# Substitutions in a nanobody against a DUF2917 protein

The target is a DUF2917 domain-containing protein from Roseateles, possibly just one domain of it. Every structure and binding effect here is computed rather than measured.

Target sequence: MDSTITRTEITALPGSQRQQLELPASAASQLLKLRPGQRLLVQVSQGCLWLTRDGHLDDIFLPRGAQLQLQQAGNYRLGAFGPADAAVITSAL

Starting nanobody: QVQLQESGGGLVQAGGSLRLSCAVSGINVELLLMYWYRQAPGKQRELVAIIALDGEPIYADSAKGRFTISRDNTKNTVYLQMDNLKPEDTAVYYCNALRAITVYWGQGTQVTVSS

Modelled complex:
């Protein structure tokens, strides 16, 4: 894997822009900040996504091919679940 | 209306086996991401297993090698086969499903493993 194994902060982009995020199994989760009024579609292209929202106890797990729309503002943490790396595509709505 | 109904829980001695069932109504089960979670007294709910849309299973570390998730599309049911049960497996087990942005939960079924 050529990706950095350091935690990075990612802010949801305005408009319809798409971002690809690589989530190495060996790395810490990545922070995604969703501002009020923003909505984000998260699509899992590889591995299994582990998703949490700060201040909430319910973790969400999404295997490859699954998607989820984020609609509530807050800090989300995205990581790989299991031994394989994960990858996601985020799209502003 | 989608509904999930768990069954198959009960009391079992350590080393024993149980098979939990989650009957799905209102939608074909192959259209759902299906999960098993469990919650022991005083602990946070934790993931046990996932079965993906293509039928690929994914397990939490606590379940690997002992538990098997499977799906029977003709019975519209998801199963959790639990083998070599231990007292620490004692919990309420929940069936959970995700379709698009909608989340469905079953009522839970109690599993008690005695030493």
């Amino acid at each position: 894997m050529d990706s950095t194994i350091t935690r990075t902060e990612i802010t949801a982009l305005p408009g319809s822009q798409r971002q690809q995020l690589e989530l190495p199994a060996s790395a810490a989760s990545q922070l995604l900040k969703l501002r009020p009024g923003q909505r984000l579609l998260v699509q899992v292209s590889q591995g299994c996504l582990w998703l949490t929202r700060d201040g909430h106890l319910d973790d969400i797990f999404l295997p490859r091919g699954a998607q989820l729309q984020l609609q509530q503002a807050g800090n989300y943490r995205l990581g790989a679940f299991g031994p394989a790396d994960a990858a996601v595509i985020t799209s502003a709505l | 209306q989608v509904q999930l109904q768990e069954s198959g829980g009960g009391l079992v001695q350590a080393g024993g086996s149980l098979r939990l069932s989650c009957a799905v109504s209102g939608i074909n089960v192959e259209l759902l991401l299906m999960y098993w979670y469990r919650q022991a007294p005083g602990k946070q709910r934790e993931l046990v297993a996932i079965i993906a849309l293509d039928g690929e299973p994914i397990y939490a570390d606590s379940a690997k090698g002992r538990f098997t998730i499977s799906r029977d599309n003709t019975k519209n049911t998801v199963y959790l086969q639990m083998d070599n049960l231990k007292p620490e497996d004692t919990a309420v087990y929940y069936c959970n499903a995700l379709r698009a942005i909608t989340v469905y939960w079953g009522q839970g079924t109690q599993v008690t493993v005695s030493s």

Numbering is sequential along each chain and follows no antibody scheme.

The starting nanobody sits over the target's Phe61 and Pro63. Its Tyr35, Tyr37 and Leu47 meet Phe61, with Tyr35 also hydrogen-bonding to that residue's backbone, while its Leu33, Ile50, Ala52 and Ile58 gather around Pro63. Leu47 and Ile58 also reach the target's Phe81. Elsewhere, the binder's Arg45 forms a salt bridge with the target's Asp58, and its Ile101 touches Gln69.

Each candidate is made from the baseline, the best design so far, and compared with it. All substitutions are in the binder.

## L33A

Problem: How does the L33A candidate bind compared with the baseline?

Solution: It is predicted to bind more tightly, and L33A is kept. In CDR1, alanine touches the target's Pro63 just as leucine does, while the binder's Arg45 loses its salt bridge to Asp58. The contacts do not explain the gain, though a smaller side chain may let the surfaces settle together.

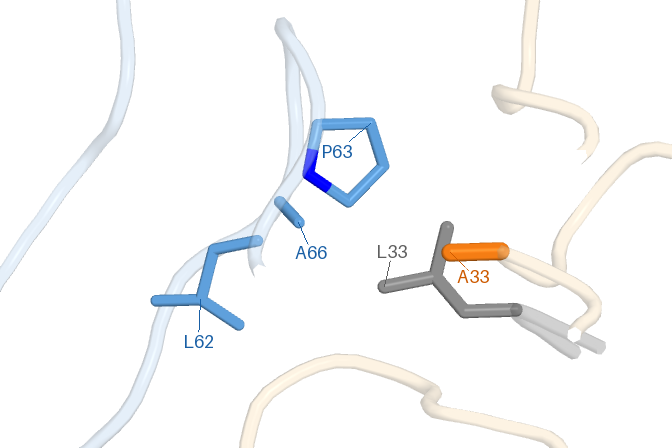
L33A beside the target's Leu62, Pro63 and Ala66, with the old side chain gray, the new one orange and target residues blue. Each close-up shows one of several predicted models, with close polar atoms joined by dashes; the text goes by what most predictions agree on, which may be fewer bonds.

## Y59V, A100F and I101S

Problem: Is this candidate worth synthesizing for tighter binding?

Solution: Likely yes, by prediction, and all three substitutions carry forward. In CDR3, Phe100 lies against the target's Gln67, which alanine only grazes, and Ser101 trades isoleucine's contact with Gln69 for a hydrogen bond to its backbone. Val59 gives up a faint contact with Phe81, while the binder's Ile50 gains one there. A better grip on the Gln67–Gln69 strand may account for the joint gain.

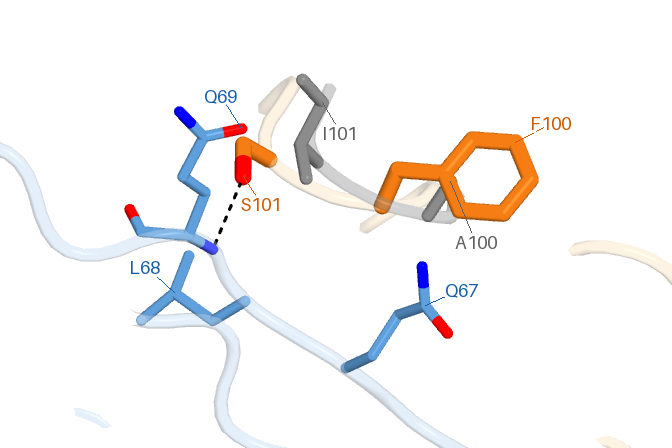
I101S and A100F beside the target's Gln67, Leu68 and Gln69.

## E56S, F100G and T102D

Problem: Would these substitutions make the complex more or less stable?

Solution: Much less stable, in the model, so the baseline stands. In CDR2, Glu56 rests against the target's Arg64 and forms a salt bridge, whereas serine offers only a hydrogen bond. Gly100 merely brushes Gln67 and Leu68, and position 102 makes no lasting contact either way. Lost side-chain surface is a plausible cause.

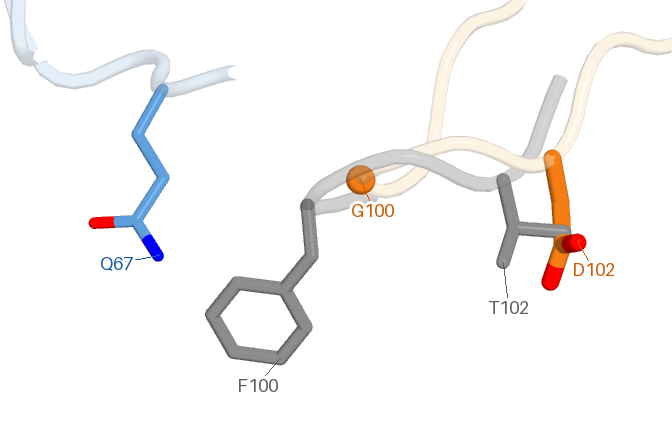
F100G and T102D, with the target's Gln67.

## E56Y and I58Y

Problem: How do E56Y and I58Y rate as a change to binding?

Solution: Beneficial, according to the prediction, and both are kept. Tyr56 lies against the target's Arg64 without the salt bridge; aromatic rings often pair well with arginine. Tyr58 retains isoleucine's contacts with Cys48 and Phe81, also covers Gly47 and Pro63, and hydrogen-bonds to the Gly47 backbone. Either ring, or both, may supply the gain.

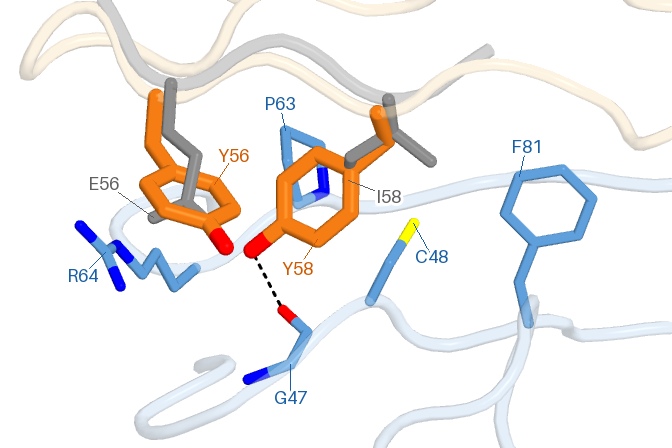
I58Y and E56Y beside the target's Gly47, Cys48, Pro63, Arg64 and Phe81.

## L98Y

Problem: How does binding change with L98Y?

Solution: It is predicted to be far weaker, and leucine stays. Leu98 in CDR3 only skims the target's Leu62, Gln67 and Leu68. Tyrosine presses against Ile60 and Leu62, and the binder's Leu53 gains contact with Gly65, but Ser101 loses its hydrogen bond to Gln69. The larger ring may push CDR3 out of position.

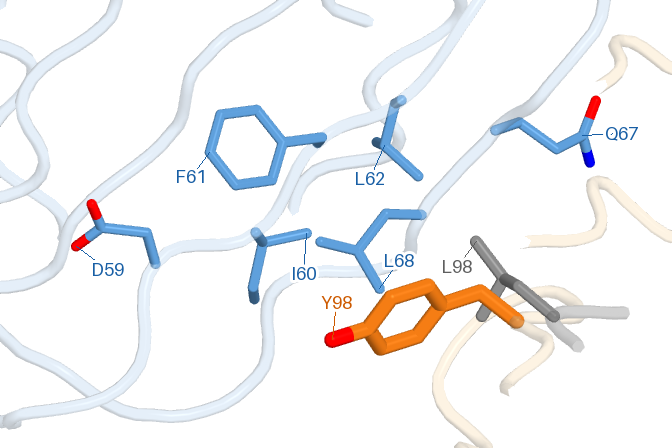
L98Y near the target's Ile60, Leu62, Gln67 and Leu68.

## Y35R, I50V and L98V

Problem: Does this candidate merit synthesis as a tighter binder?

Solution: No, it is expected to bind far worse and is dropped. It cannot be placed reliably on the target, so its contacts are unknown. In the baseline, Tyr35 holds Phe61 through contact and a backbone hydrogen bond, Ile50 spans Phe61, Pro63 and Phe81, and Leu98 contributes little contact. Adding charge and removing bulk probably disrupts this nonpolar center.

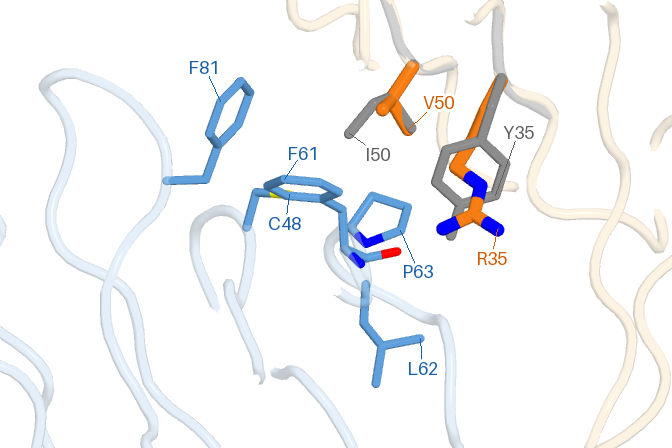
I50V and Y35R laid onto the earlier design's pose, near the target's Phe61, Pro63 and Phe81.

## L53I, Y58K and F100I

Problem: What happens to the stability of the complex with these substitutions?

Solution: Predicted stability falls sharply, and the baseline remains. No dependable binding arrangement emerges. Leu53 only grazes the target's Arg64, Gly65 and Ala66, so the likelier causes are the lost ring against Gln67 and a charged lysine replacing Tyr58 on a largely nonpolar patch.

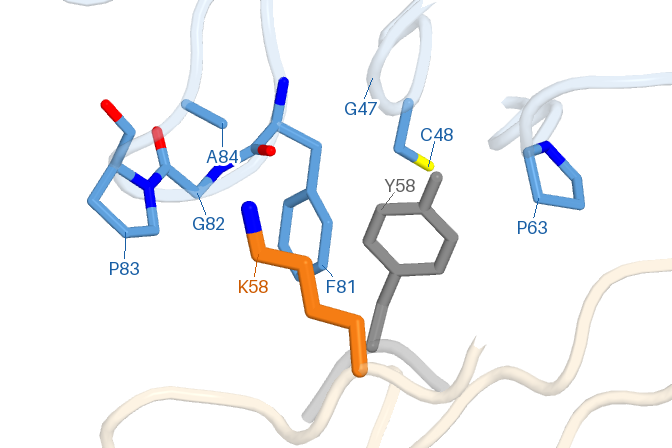
Y58K laid onto the earlier design's pose, near the target's Gly47, Cys48, Pro63 and Phe81.

## Y35D, L53M and F100W

Problem: How should this combination be rated for binding?

Solution: Most likely very harmful, by prediction, so it is discarded. The model finds no convincing placement. Aspartate puts a short, charged side chain where Tyr35 meets the target's Phe61, which could be enough to explain the loss. Met53 and the larger Trp100 cannot be judged separately.

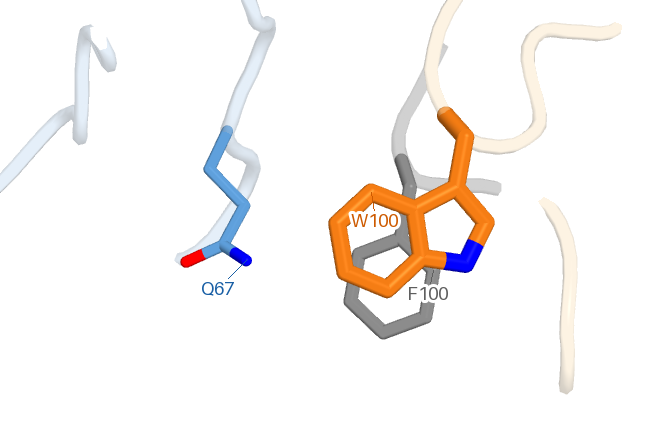
F100W beside the target's Gln67.

## Y56R, F100E and S101F

Problem: How does this candidate's binding compare with the baseline's?

Solution: It is computed to be much weaker, and nothing carries forward. Its position on the target is uncertain. Arg56 would bring positive charge beside the target's Arg64, Glu100 removes the ring against Gln67, and Phe101 lacks serine's hydroxyl near Gln69. Any of these could hurt.

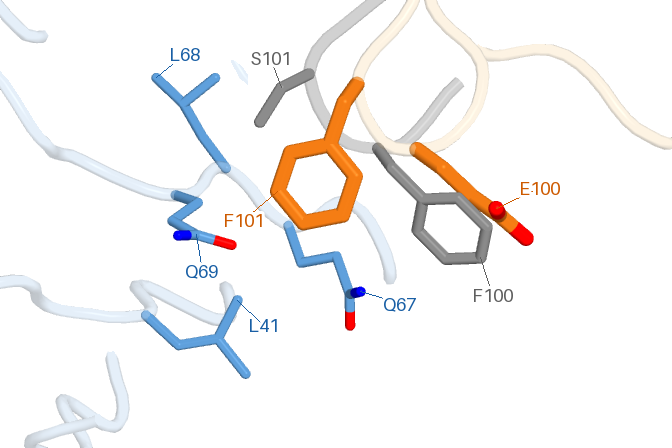
S101F and F100E near the target's Gln67, Leu68 and Gln69.

## L53F, Y56K and Y58G

Problem: Would this candidate be worth making for tighter binding?

Solution: No, predicted binding is far worse, and the baseline holds. Again no trustworthy complex emerges. Gly58 removes the ring covering the target's Gly47, Cys48, Pro63 and Phe81, and Lys56 may repel Arg64. The effect of enlarging the lightly engaged Leu53 is unknown.

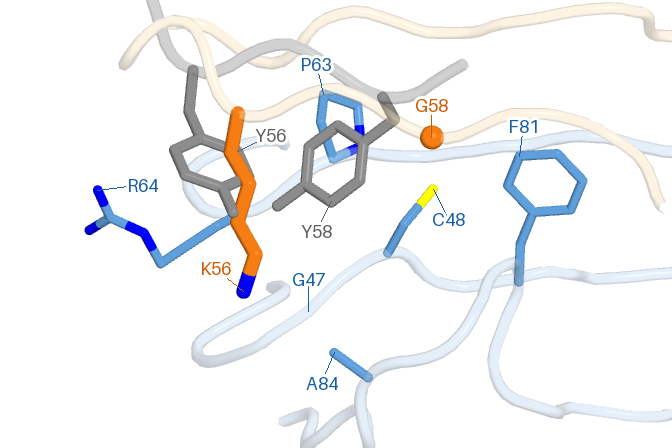
Y58G and Y56K near the target's Gly47, Cys48, Pro63, Arg64 and Phe81.

## L98Y and V103N

Problem: Is the complex more or less stable with L98Y and V103N?

Solution: It is modelled as far less stable, so neither is kept. Tyr98 now bears against the target's Leu62 and Leu68, where leucine's touch is light, and position 103 has no consistent contact before or after. Since L98Y alone also fares badly, tyrosine is the likely cause despite its firmer contacts.

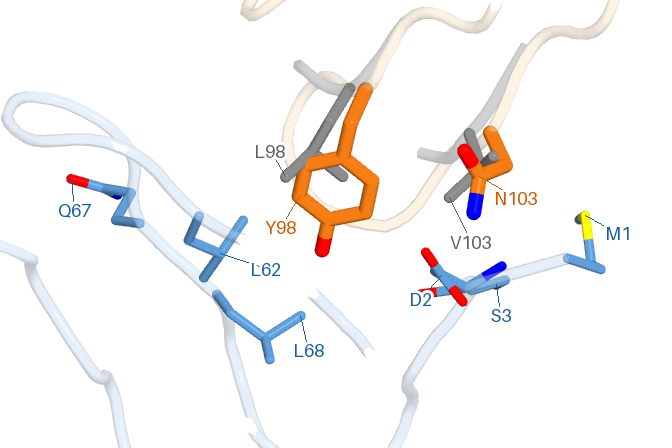
L98Y and V103N, with target residues including Leu62, Gln67 and Leu68.

## L53S, Y58F and V59P

Problem: How do these CDR2 substitutions rate for binding?

Solution: Most likely beneficial, by prediction, and all three enter the baseline. Phe58 loses the hydrogen bond to the target's Gly47 but keeps all of tyrosine's other contacts, suggesting that the ring matters more than the hydroxyl. Ser53 remains loosely near Arg64 and Gly65, and Pro59 newly brushes Phe81. Proline may stiffen the backbone, but the contacts leave the gain unexplained.

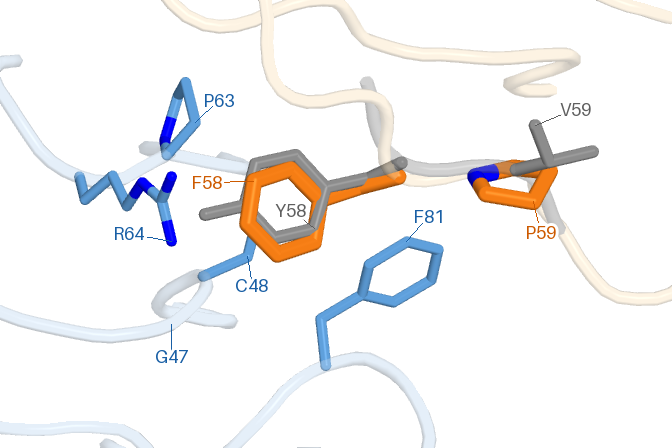
Y58F and V59P near the target's Gly47, Cys48, Pro63 and Phe81.

## Y35L, A52L and Y56V

Problem: How does this candidate bind relative to the baseline?

Solution: Far more weakly, the model predicts, and it is set aside. It has no reliable placement. Leu35 lacks tyrosine's ring and hydroxyl for the target's Phe61, Val56 offers Arg64 less surface, and Leu52 may crowd Pro63, which alanine already touches.

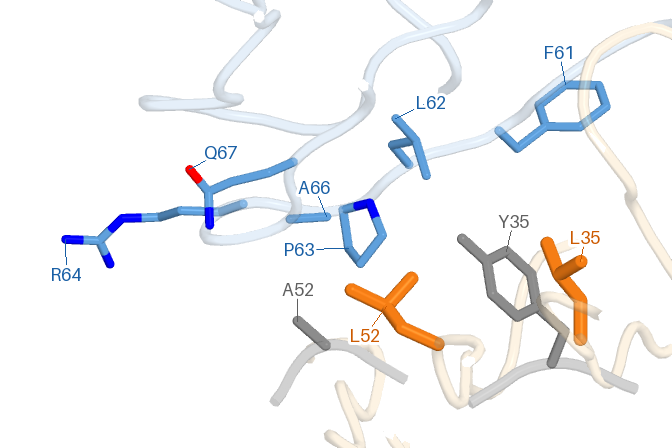
Y35L and A52L near the target's Phe61, Leu62 and Pro63.

## A52L and F58Y

Problem: Is this pair worth synthesizing to tighten binding?

Solution: No, it is predicted to bind far worse, and the baseline stays. The model cannot settle on a complex. Tyrosine at 58 covers the same target patch as phenylalanine in an earlier baseline, so suspicion falls on Leu52, which is probably too large for the space beside the target's Pro63.

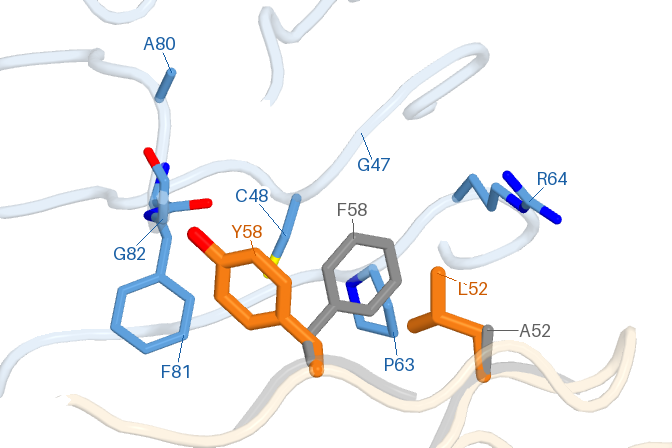
F58Y and A52L laid onto the earlier design's pose, near the target's Gly47, Cys48, Pro63 and Phe81.

## S53T

Problem: Would S53T make the complex more or less stable?

Solution: About equally stable, by prediction, so serine remains. Both residues only skim the target's Arg64 and Gly65, and the added methyl group apparently finds little to engage.

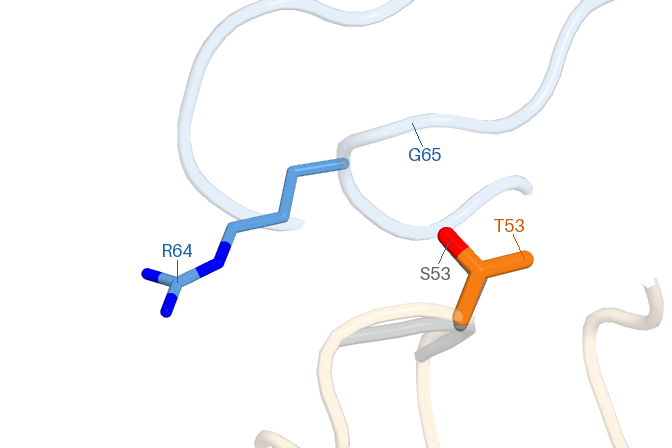
S53T beside the target's Arg64 and Gly65.

## Y35H, F58Q and L98F

Problem: How would you rate these substitutions for binding?

Solution: The prediction is strongly harmful, and none is kept. No credible arrangement is found. His35 shortens the side chain reaching the target's Phe61, polar Gln58 replaces the ring against Pro63 and Phe81, and Phe98 adds bulk near Leu62, where tyrosine also fares poorly. Their separate effects are unresolved.

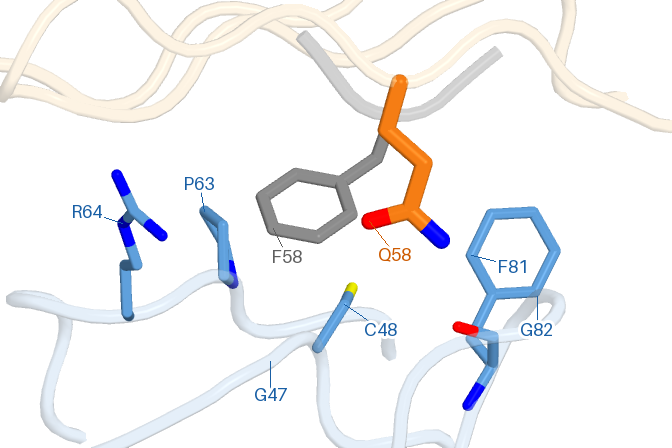
F58Q laid onto the earlier design's pose, near the target's Gly47, Cys48, Pro63 and Phe81.

## The final design

The best design comes from the L53S, Y58F and V59P candidate. Relative to the start, it carries L33A, L53S, E56Y, I58F, Y59P, A100F and I101S. It is predicted to bind far better, with a confidently modelled interface.

Final nanobody: QVQLQESGGGLVQAGGSLRLSCAVSGINVELLAMYWYRQAPGKQRELVAIIASDGYPFPADSAKGRFTISRDNTKNTVYLQMDNLKPEDTAVYYCNALRFSTVYWGQGTQVTVSS

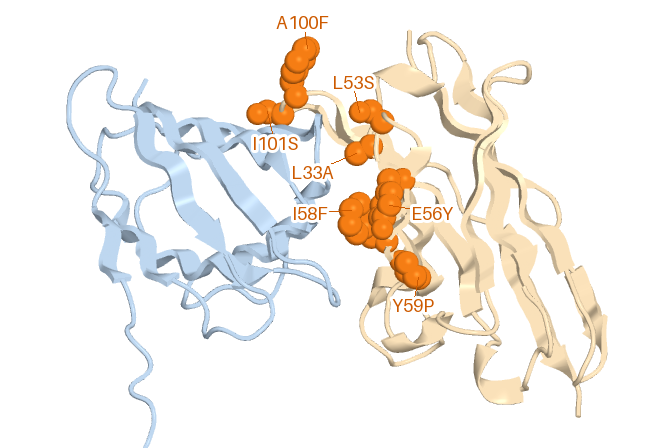
The whole final complex, with the target pale blue, the binder pale orange and side chains that differ from the start as orange spheres.

## What this target wants from a binder

The predictions favor a close nonpolar fit over the target's Phe61, Pro63 and Phe81. The binder supplies it through Tyr35, with its hydrogen bond to the Phe61 backbone, along with Leu47, Ile50 and an aromatic ring at 58 that also covers Gly47 and Cys48. Small alanines at 33 and 52 suit the space beside Pro63.

Around that center, the favored design meets the target's Arg64 with Tyr56 and a salt bridge from Asp54, lays Phe100 against Gln67, and hydrogen-bonds Ser101 to the Gln69 backbone. Position 53 accepts serine or threonine, and proline suits 59.

The predictions argue against tyrosine at 98 and, less directly, leucine at 52. They also disfavor replacing Tyr35, removing the rings at 58 or 100, and putting positive charge at 56, although those changes appear only in combinations and their individual costs are inferred.